# Side-chain choices in a minibinder against riboflavin synthase

The target was riboflavin synthase from *Aeropyrum pernix*.

Target sequence: MGKCVGVADTTFARVDMGSVAEEVLRRRLPGYRIVRHTVPGIKDLPGAAKRILSMGCEGVITLGWVGRREADKLSYLAASVGLIMVEVLTGKIVIDVTVHEDEAEAPEELAAIAVDRARKHAENLAALIREGPEALVKHAGMGLRQGYPDAGPIK

Starting minibinder: SREEDERAVQVFLKRYGEFKVAAEKLAEASGDDSDATPEQTRRAIQNAVSALQKLVGAAGNFLNVFAN

In silico complex, binder last:
Amino acid sequence: MGKCVGVADTTFARVDMGSVAEEVLRRRLPGYRIVRHTVPGIKDLPGAAKRILSMGCEGVITLGWVGRREADKLSYLAASVGLIMVEVLTGKIVIDVTVHEDEAEAPEELAAIAVDRARKHAENLAALIREGPEALVKHAGMGLRQGYPDAGPIK
Amino acid sequence: SREEDERAVQVFLKRYGEFKVAAEKLAEASGDDSDATPEQTRRAIQNAVSALQKLVGAAGNFLNVFAN
Repeated sequence: MGKCVGVADTTFARVDMGSVAEEVLRRRLPGYRIVRHTVPGIKDLPGAAKRILSMGCEGVITLGWVGRREADKLSYLAASVGLIMVEVLTGKIVIDVTVHEDEAEAPEELAAIAVDRARKHAENLAALIREGPEALVKHAGMGLRQGYPDAGPIK
Repeated sequence: SREEDERAVQVFLKRYGEFKVAAEKLAEASGDDSDATPEQTRRAIQNAVSALQKLVGAAGNFLNVFAN
């Protein structure tokens, strides 16, 4: 089997983050097959990630959407635990992207956040696959959020 | 051991499935079309929280066994 990389997204998501991630991965990982699985909701993402990685893909980005209801919040916590388990069990790269509906009031702002986050995380996945575990060593201790400027270094 | 690791994973998978069921029932109880009473909704919340607690416990147990 040739080289592959995974994208797992949901029908519950209100923004097509999967297509955003695919565009980045096609550009950054030429020659890789992209395996995309879409599942009903965030609690189904760990299963999708595991199935994709079991096919021999080198890594996966999961693109989850968390609604405002209690069931959605509990499902987010369960999915986070499930994705950690997938990483430990497989030893492969899992990039967990989650957008919460309460991150913005305006729908346009929420869509922009989702697109930007999906794009940035897909770039990180591609970098880790291309360059290996040393890819981000040069950024250690710099207070970056997902590879981009945020709080900054204390020293 | 491999056998202990495999058993711990099976428990985790079982707890994950149980959580999915509890979460779906909570979503149904909380829906706009629900006939659920406030007590039935509270019970659904409690059941989902309990299932989540057991799931987290199963993950912790696996990590402990996996380290040995």

All structures and binding effects described here were predicted by computation, and none was measured.

## The target's Lys43 and Met85 regions

The first variant introduced K20E into the starting design, the initial template, and the predicted effect was strongly negative. Lys20, on binder helix 1, had rested against target Lys43 and formed a salt bridge with target Asp44. With glutamate, no reliable binding mode emerged. Reversing the charge probably turned an attraction to Asp44 into a repulsion.

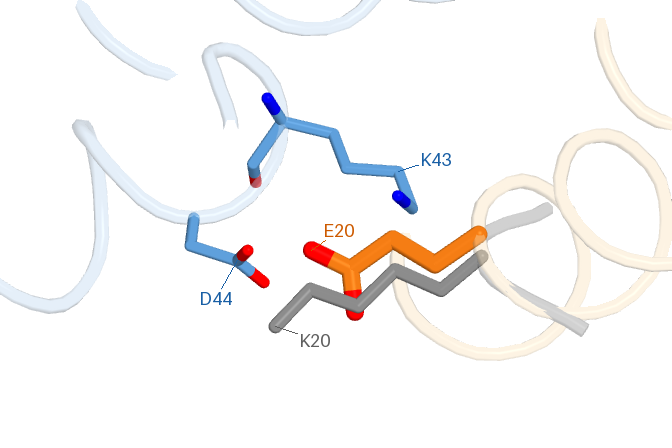
K20E laid onto the template's pose near target Lys43 and Asp44, with the old side chain in gray, the new one in orange and target residues in blue. Dashes in these pictures mark polar contacts in a single prediction; the text follows the consensus of the predictions, so the two can differ.

With F12Y, also on helix 1, the modelled interface deteriorated sharply. Binder Phe12 had packed against target Val81 and Met85, whereas the variant could not be placed with confidence. Tyrosine adds only a hydroxyl, which may have been costly to bury among nonpolar side chains.

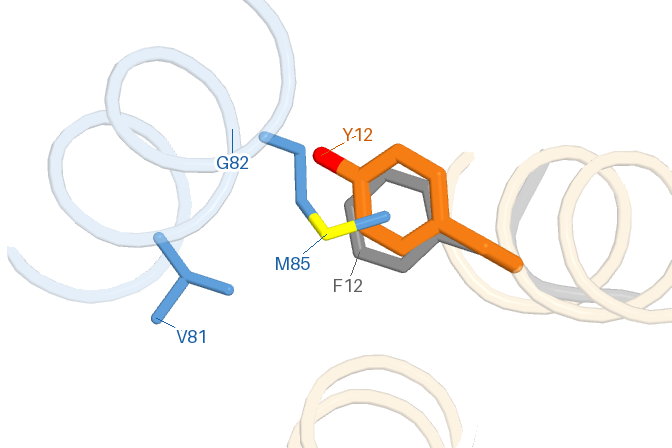
F12Y overlaid on the template's pose, with target Val81, Gly82 and Met85.

On helix 2, F62R was predicted to destabilize the complex severely. The binder's phenylalanine had covered target Met85, Val88 and Leu89, and the arginine variant had no well-defined pose. This hydrophobic patch presumably offered a charged group nothing to replace its surrounding water.

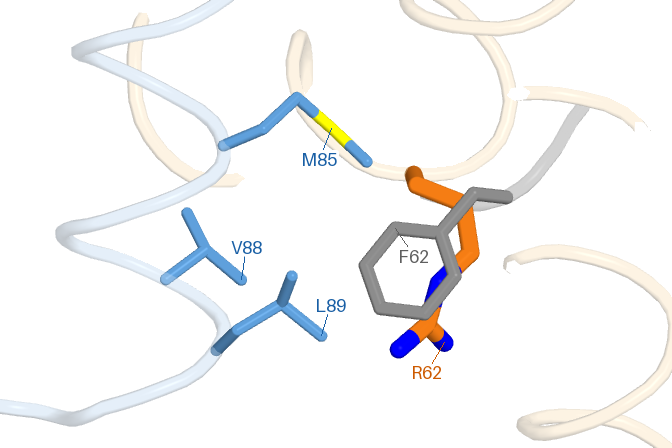
F62R superimposed on the template's pose beside target Met85, Val88 and Leu89.

The K20I variant ranked far worse than the template. Its placement was uncertain, and isoleucine could not have reproduced the salt bridge to target Asp44. Since an acidic and a neutral replacement both fared badly, the lysine probably contributed something of its own, through its charge, its reach or both.

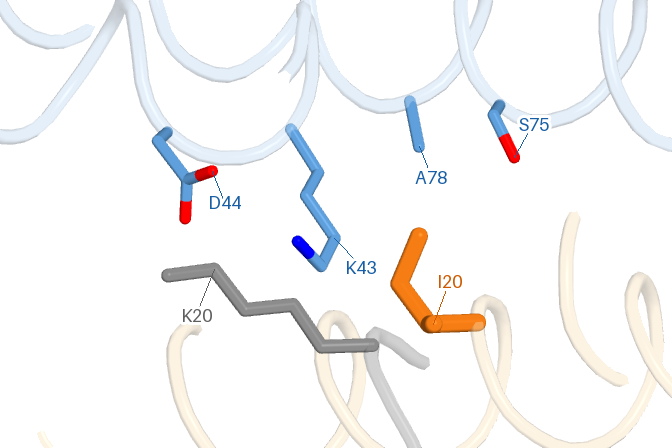
K20I with target Lys43, Asp44, Ser75 and Ala78.

For Y16E on helix 1, the predicted effect was large and negative. Binder Tyr16 had hydrogen-bonded to the backbone of target Lys43 while contacting Pro46 and Ala78. Glutamate gave no dependable model of the complex. Being shorter and charged, it could probably replace neither the packing of the ring nor the hydroxyl's role as a donor.

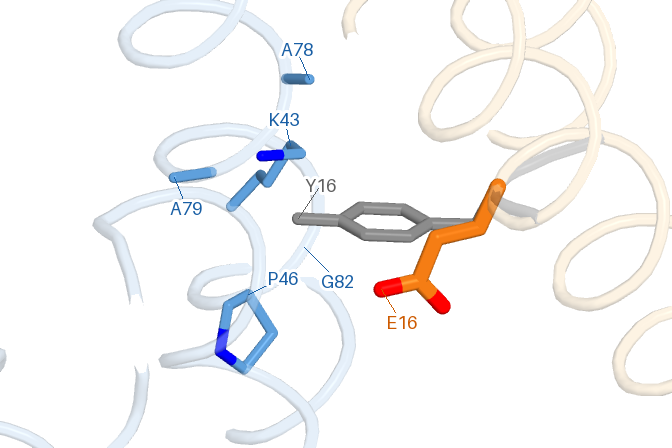
Y16E set onto the template's pose, with target Lys43, Pro46, Ala78, Ala79 and Gly82.

## Along the binder's two helices

A48W, on helix 2, ranked far worse. Binder Ala48 had only grazed target Leu74, and with tryptophan the binder found no convincing position. A light contact need not mean spare room, and the large indole may have crowded the target or neighboring binder residues.

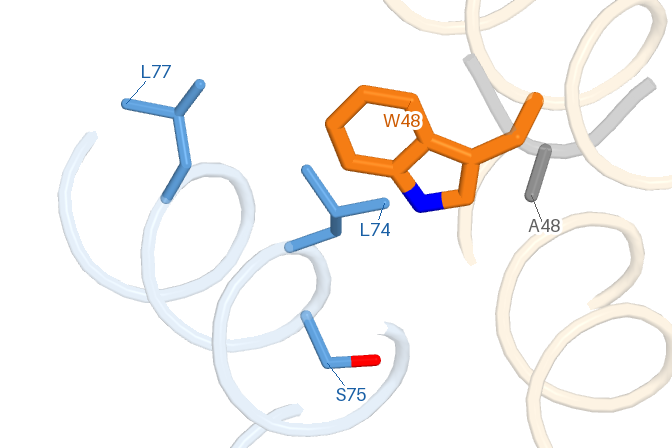
A48W alongside target Leu74, Ser75 and Leu77.

When helix 1 received A27V, the modelled interface deteriorated greatly. Binder Ala27 had made marginal contact with target Arg69 and Ala71, while the valine variant lacked a trustworthy pose. Valine branches close to the backbone, so a tight fit or its lower helix propensity could have been responsible.

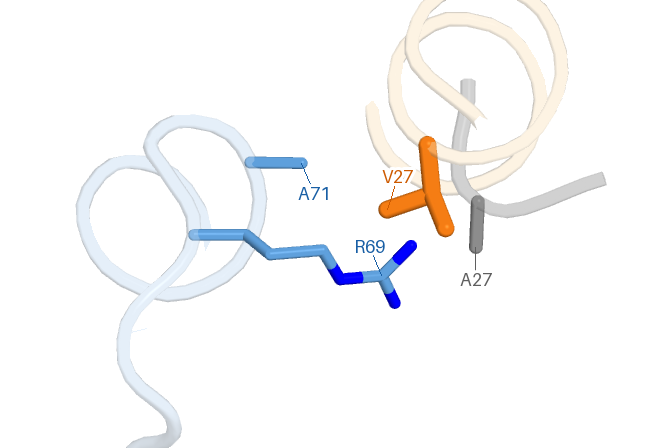
A27V with target Arg69 and Ala71.

F12M was predicted to destabilize the complex strongly. Methionine kept the position facing target Val81 and Met85 nonpolar, yet the bound arrangement became uncertain. Together with F12Y, this suggested that the site needed both the shape of a flat ring and a nonpolar tip.

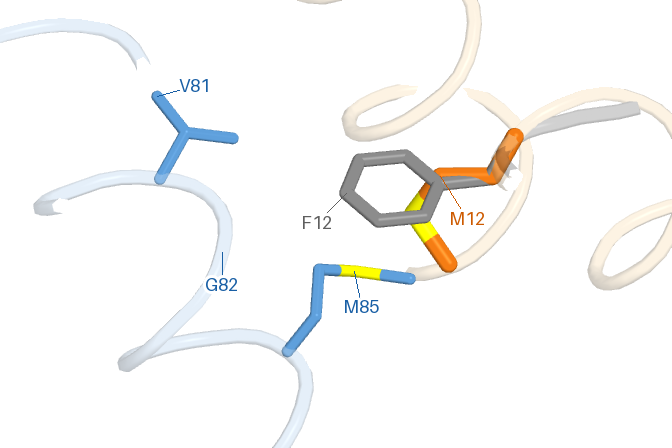
F12M overlaid on the template's pose near target Val81, Gly82 and Met85.

The predicted effect of E24R, on helix 1, was roughly neutral. Binder Glu24 had leaned on target Lys43, whereas arginine kept no consistent contact with the target. Elsewhere, Asp32 in the binder's loop gained a salt bridge to target Arg69. Either these contacts mattered little or the changes offset each other. The starting design remained the template.

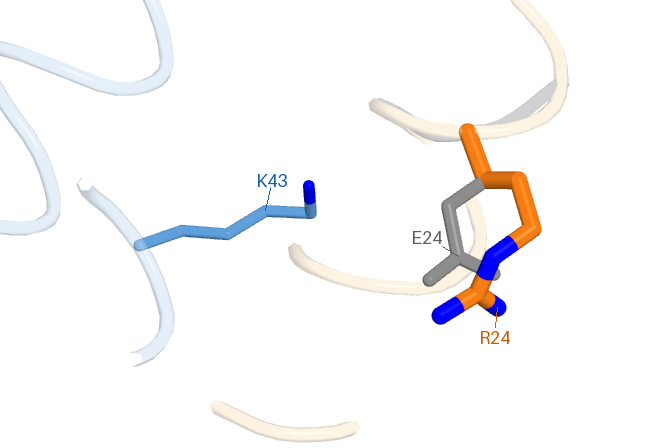
E24R shown with target Lys43.

## The target's loop-to-helix junction at Arg69

S30E, at the end of helix 1, ranked far better and became the new template. Binder Ser30 had scarcely reached target Arg69. Glu30 packed against target Arg69 and Glu70 and formed hydrogen bonds to the backbone of Glu70 and Ala71. These residues begin a target helix, where backbone NH groups typically lack helical partners, so the carboxylate probably acted as a cap.

The salt bridge from binder Asp32 to target Arg69 also appeared. It had accompanied E24R without a net benefit, which made the contacts of Glu30 itself the likelier source of the gain.

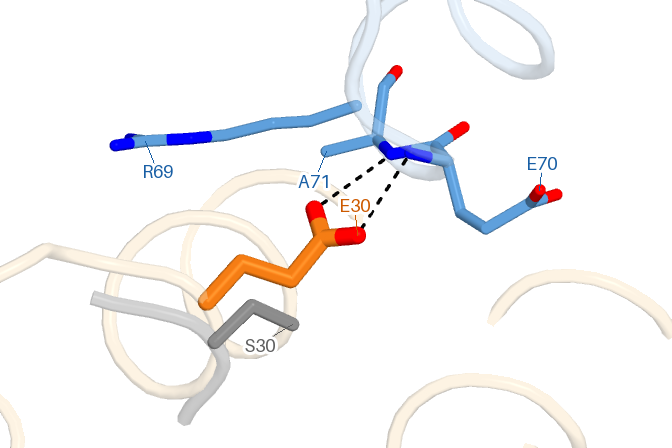
S30E with target Arg69, Glu70 and Ala71.

## Binder helix 2 opposite target Val81 and Val88

With A67F, near the binder's C-terminus, the modelled interface improved. Ala67 had made no lasting contact with the target, but phenylalanine reached target Val88, plausibly burying more of the hydrophobic patch. The substitution was carried forward, giving an S30E/A67F template.

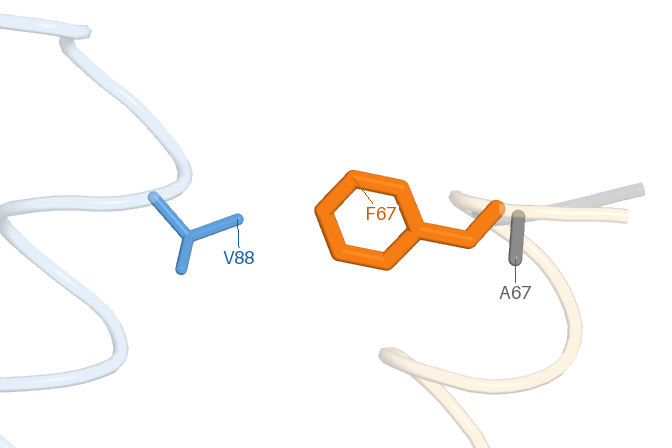
A67F shown with target Val88.

V56I ranked about level with this template. At this binder position, valine and isoleucine alike only brushed target Val81, so the extra carbon apparently added little useful packing. Val56 was retained.

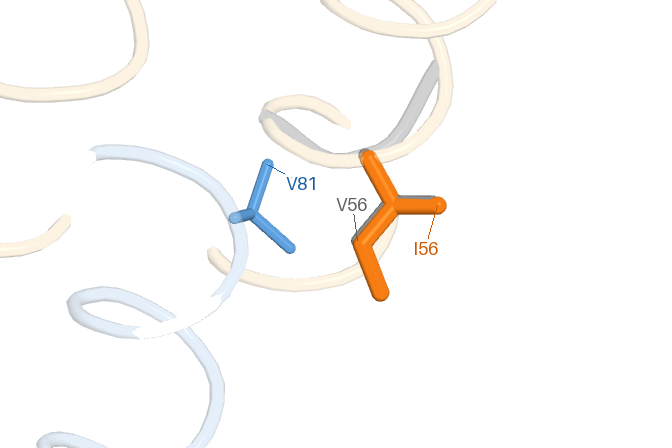
V56I shown with target Val81.

The F66Y substitution left the modelled interface essentially unchanged. Either ring lay against target Val88, and the template kept Phe66. The same chemical change had been very unfavorable at binder position 12. Here, near the end of the helix, the hydroxyl may have remained exposed to water.

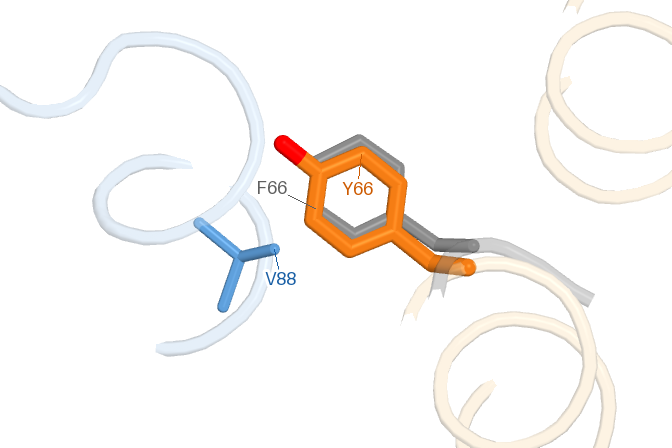
F66Y shown with target Val88.

## The target surface from Arg69 to Leu74

E30L was predicted to destabilize the complex greatly. Leucine is close to glutamate in size, but its side chain could not accept hydrogen bonds from the backbone of target Glu70 and Ala71, and no reliable pose was obtained. This supported the inference that binder Glu30 worked through its polar end.

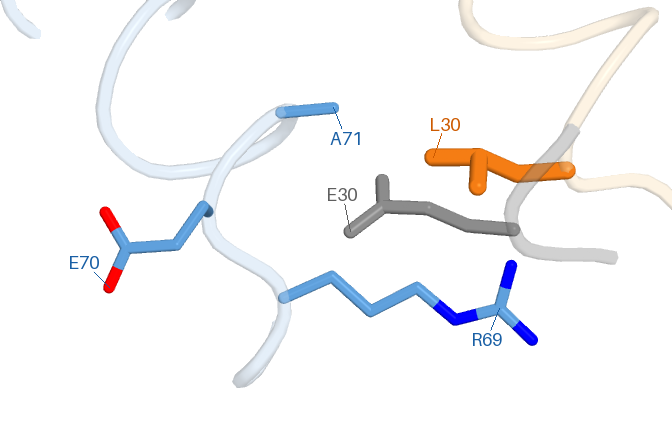
E30L with target Arg69, Glu70 and Ala71.

At the same position, E30F had a strongly negative predicted effect. The variant's binding mode was unresolved, and a larger packing surface apparently could not substitute for those hydrogen bonds. Serine had allowed a defined pose in the starting design, so both hydrophobic replacements may also have obstructed this polar site. Glu30 stayed in the template.

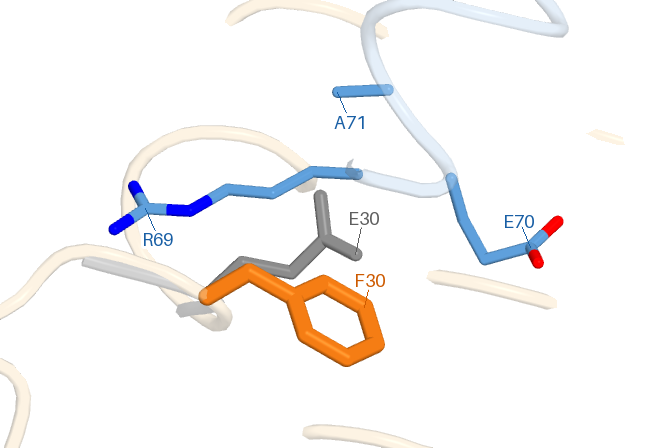
E30F laid onto the template's pose, with target Arg69, Glu70 and Ala71.

I45Y, on helix 2, ranked about the same as the template and was not adopted. Binder Ile45 had contacted target Glu70, and tyrosine touched both Glu70 and Leu74. The contacts did not explain why the wider footprint brought no predicted gain.

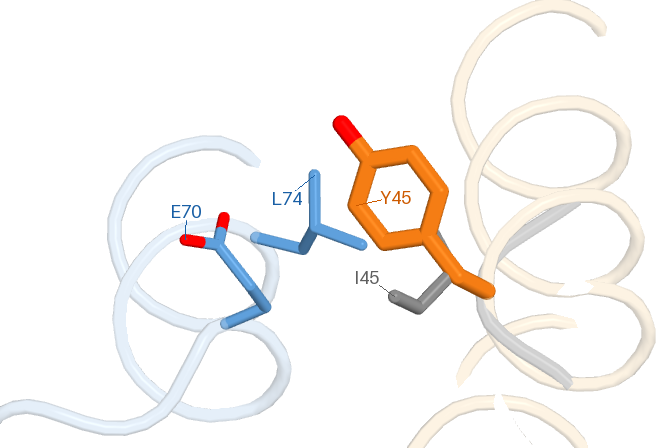
I45Y with target Glu70 and Leu74.

## The interface as a whole

The best design was S30E/A67F, which ranked far better than the start and had a confidently predicted interface.

Final sequence: SREEDERAVQVFLKRYGEFKVAAEKLAEAEGDDSDATPEQTRRAIQNAVSALQKLVGAAGNFLNVFFN

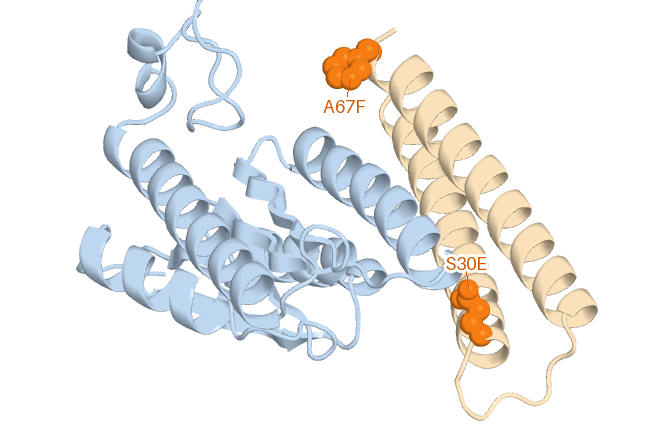
The final complex, with the target in pale blue, the binder in pale orange and the S30E/A67F side chains as orange spheres.

The predictions favored a hydrophobic binder face along the target's helical surface from Leu74 to Leu89. Binder Phe12 and Phe62 met the region around target Met85, and Phe67 added packing at target Val88. Binder Phe19, Val49, Leu52, Leu55, Ala59 and Leu63 also lined this face, although their preferences were not tested.

Beside that face, the models favored specific polar partners on the binder: Tyr16 for the backbone of target Lys43, Lys20 for target Asp44, and Glu30 for the backbone of target Glu70 and Ala71. Binder positions 24, 45, 56 and 66 each tolerated the one alternative tried, without a clear benefit.

The predictions argued against an acidic residue at binder position 16, loss of the lysine at 20, hydrophobic side chains at 30 and arginine at 62. They also disfavored added bulk at Ala27 and Ala48, and even conservative replacements for Phe12.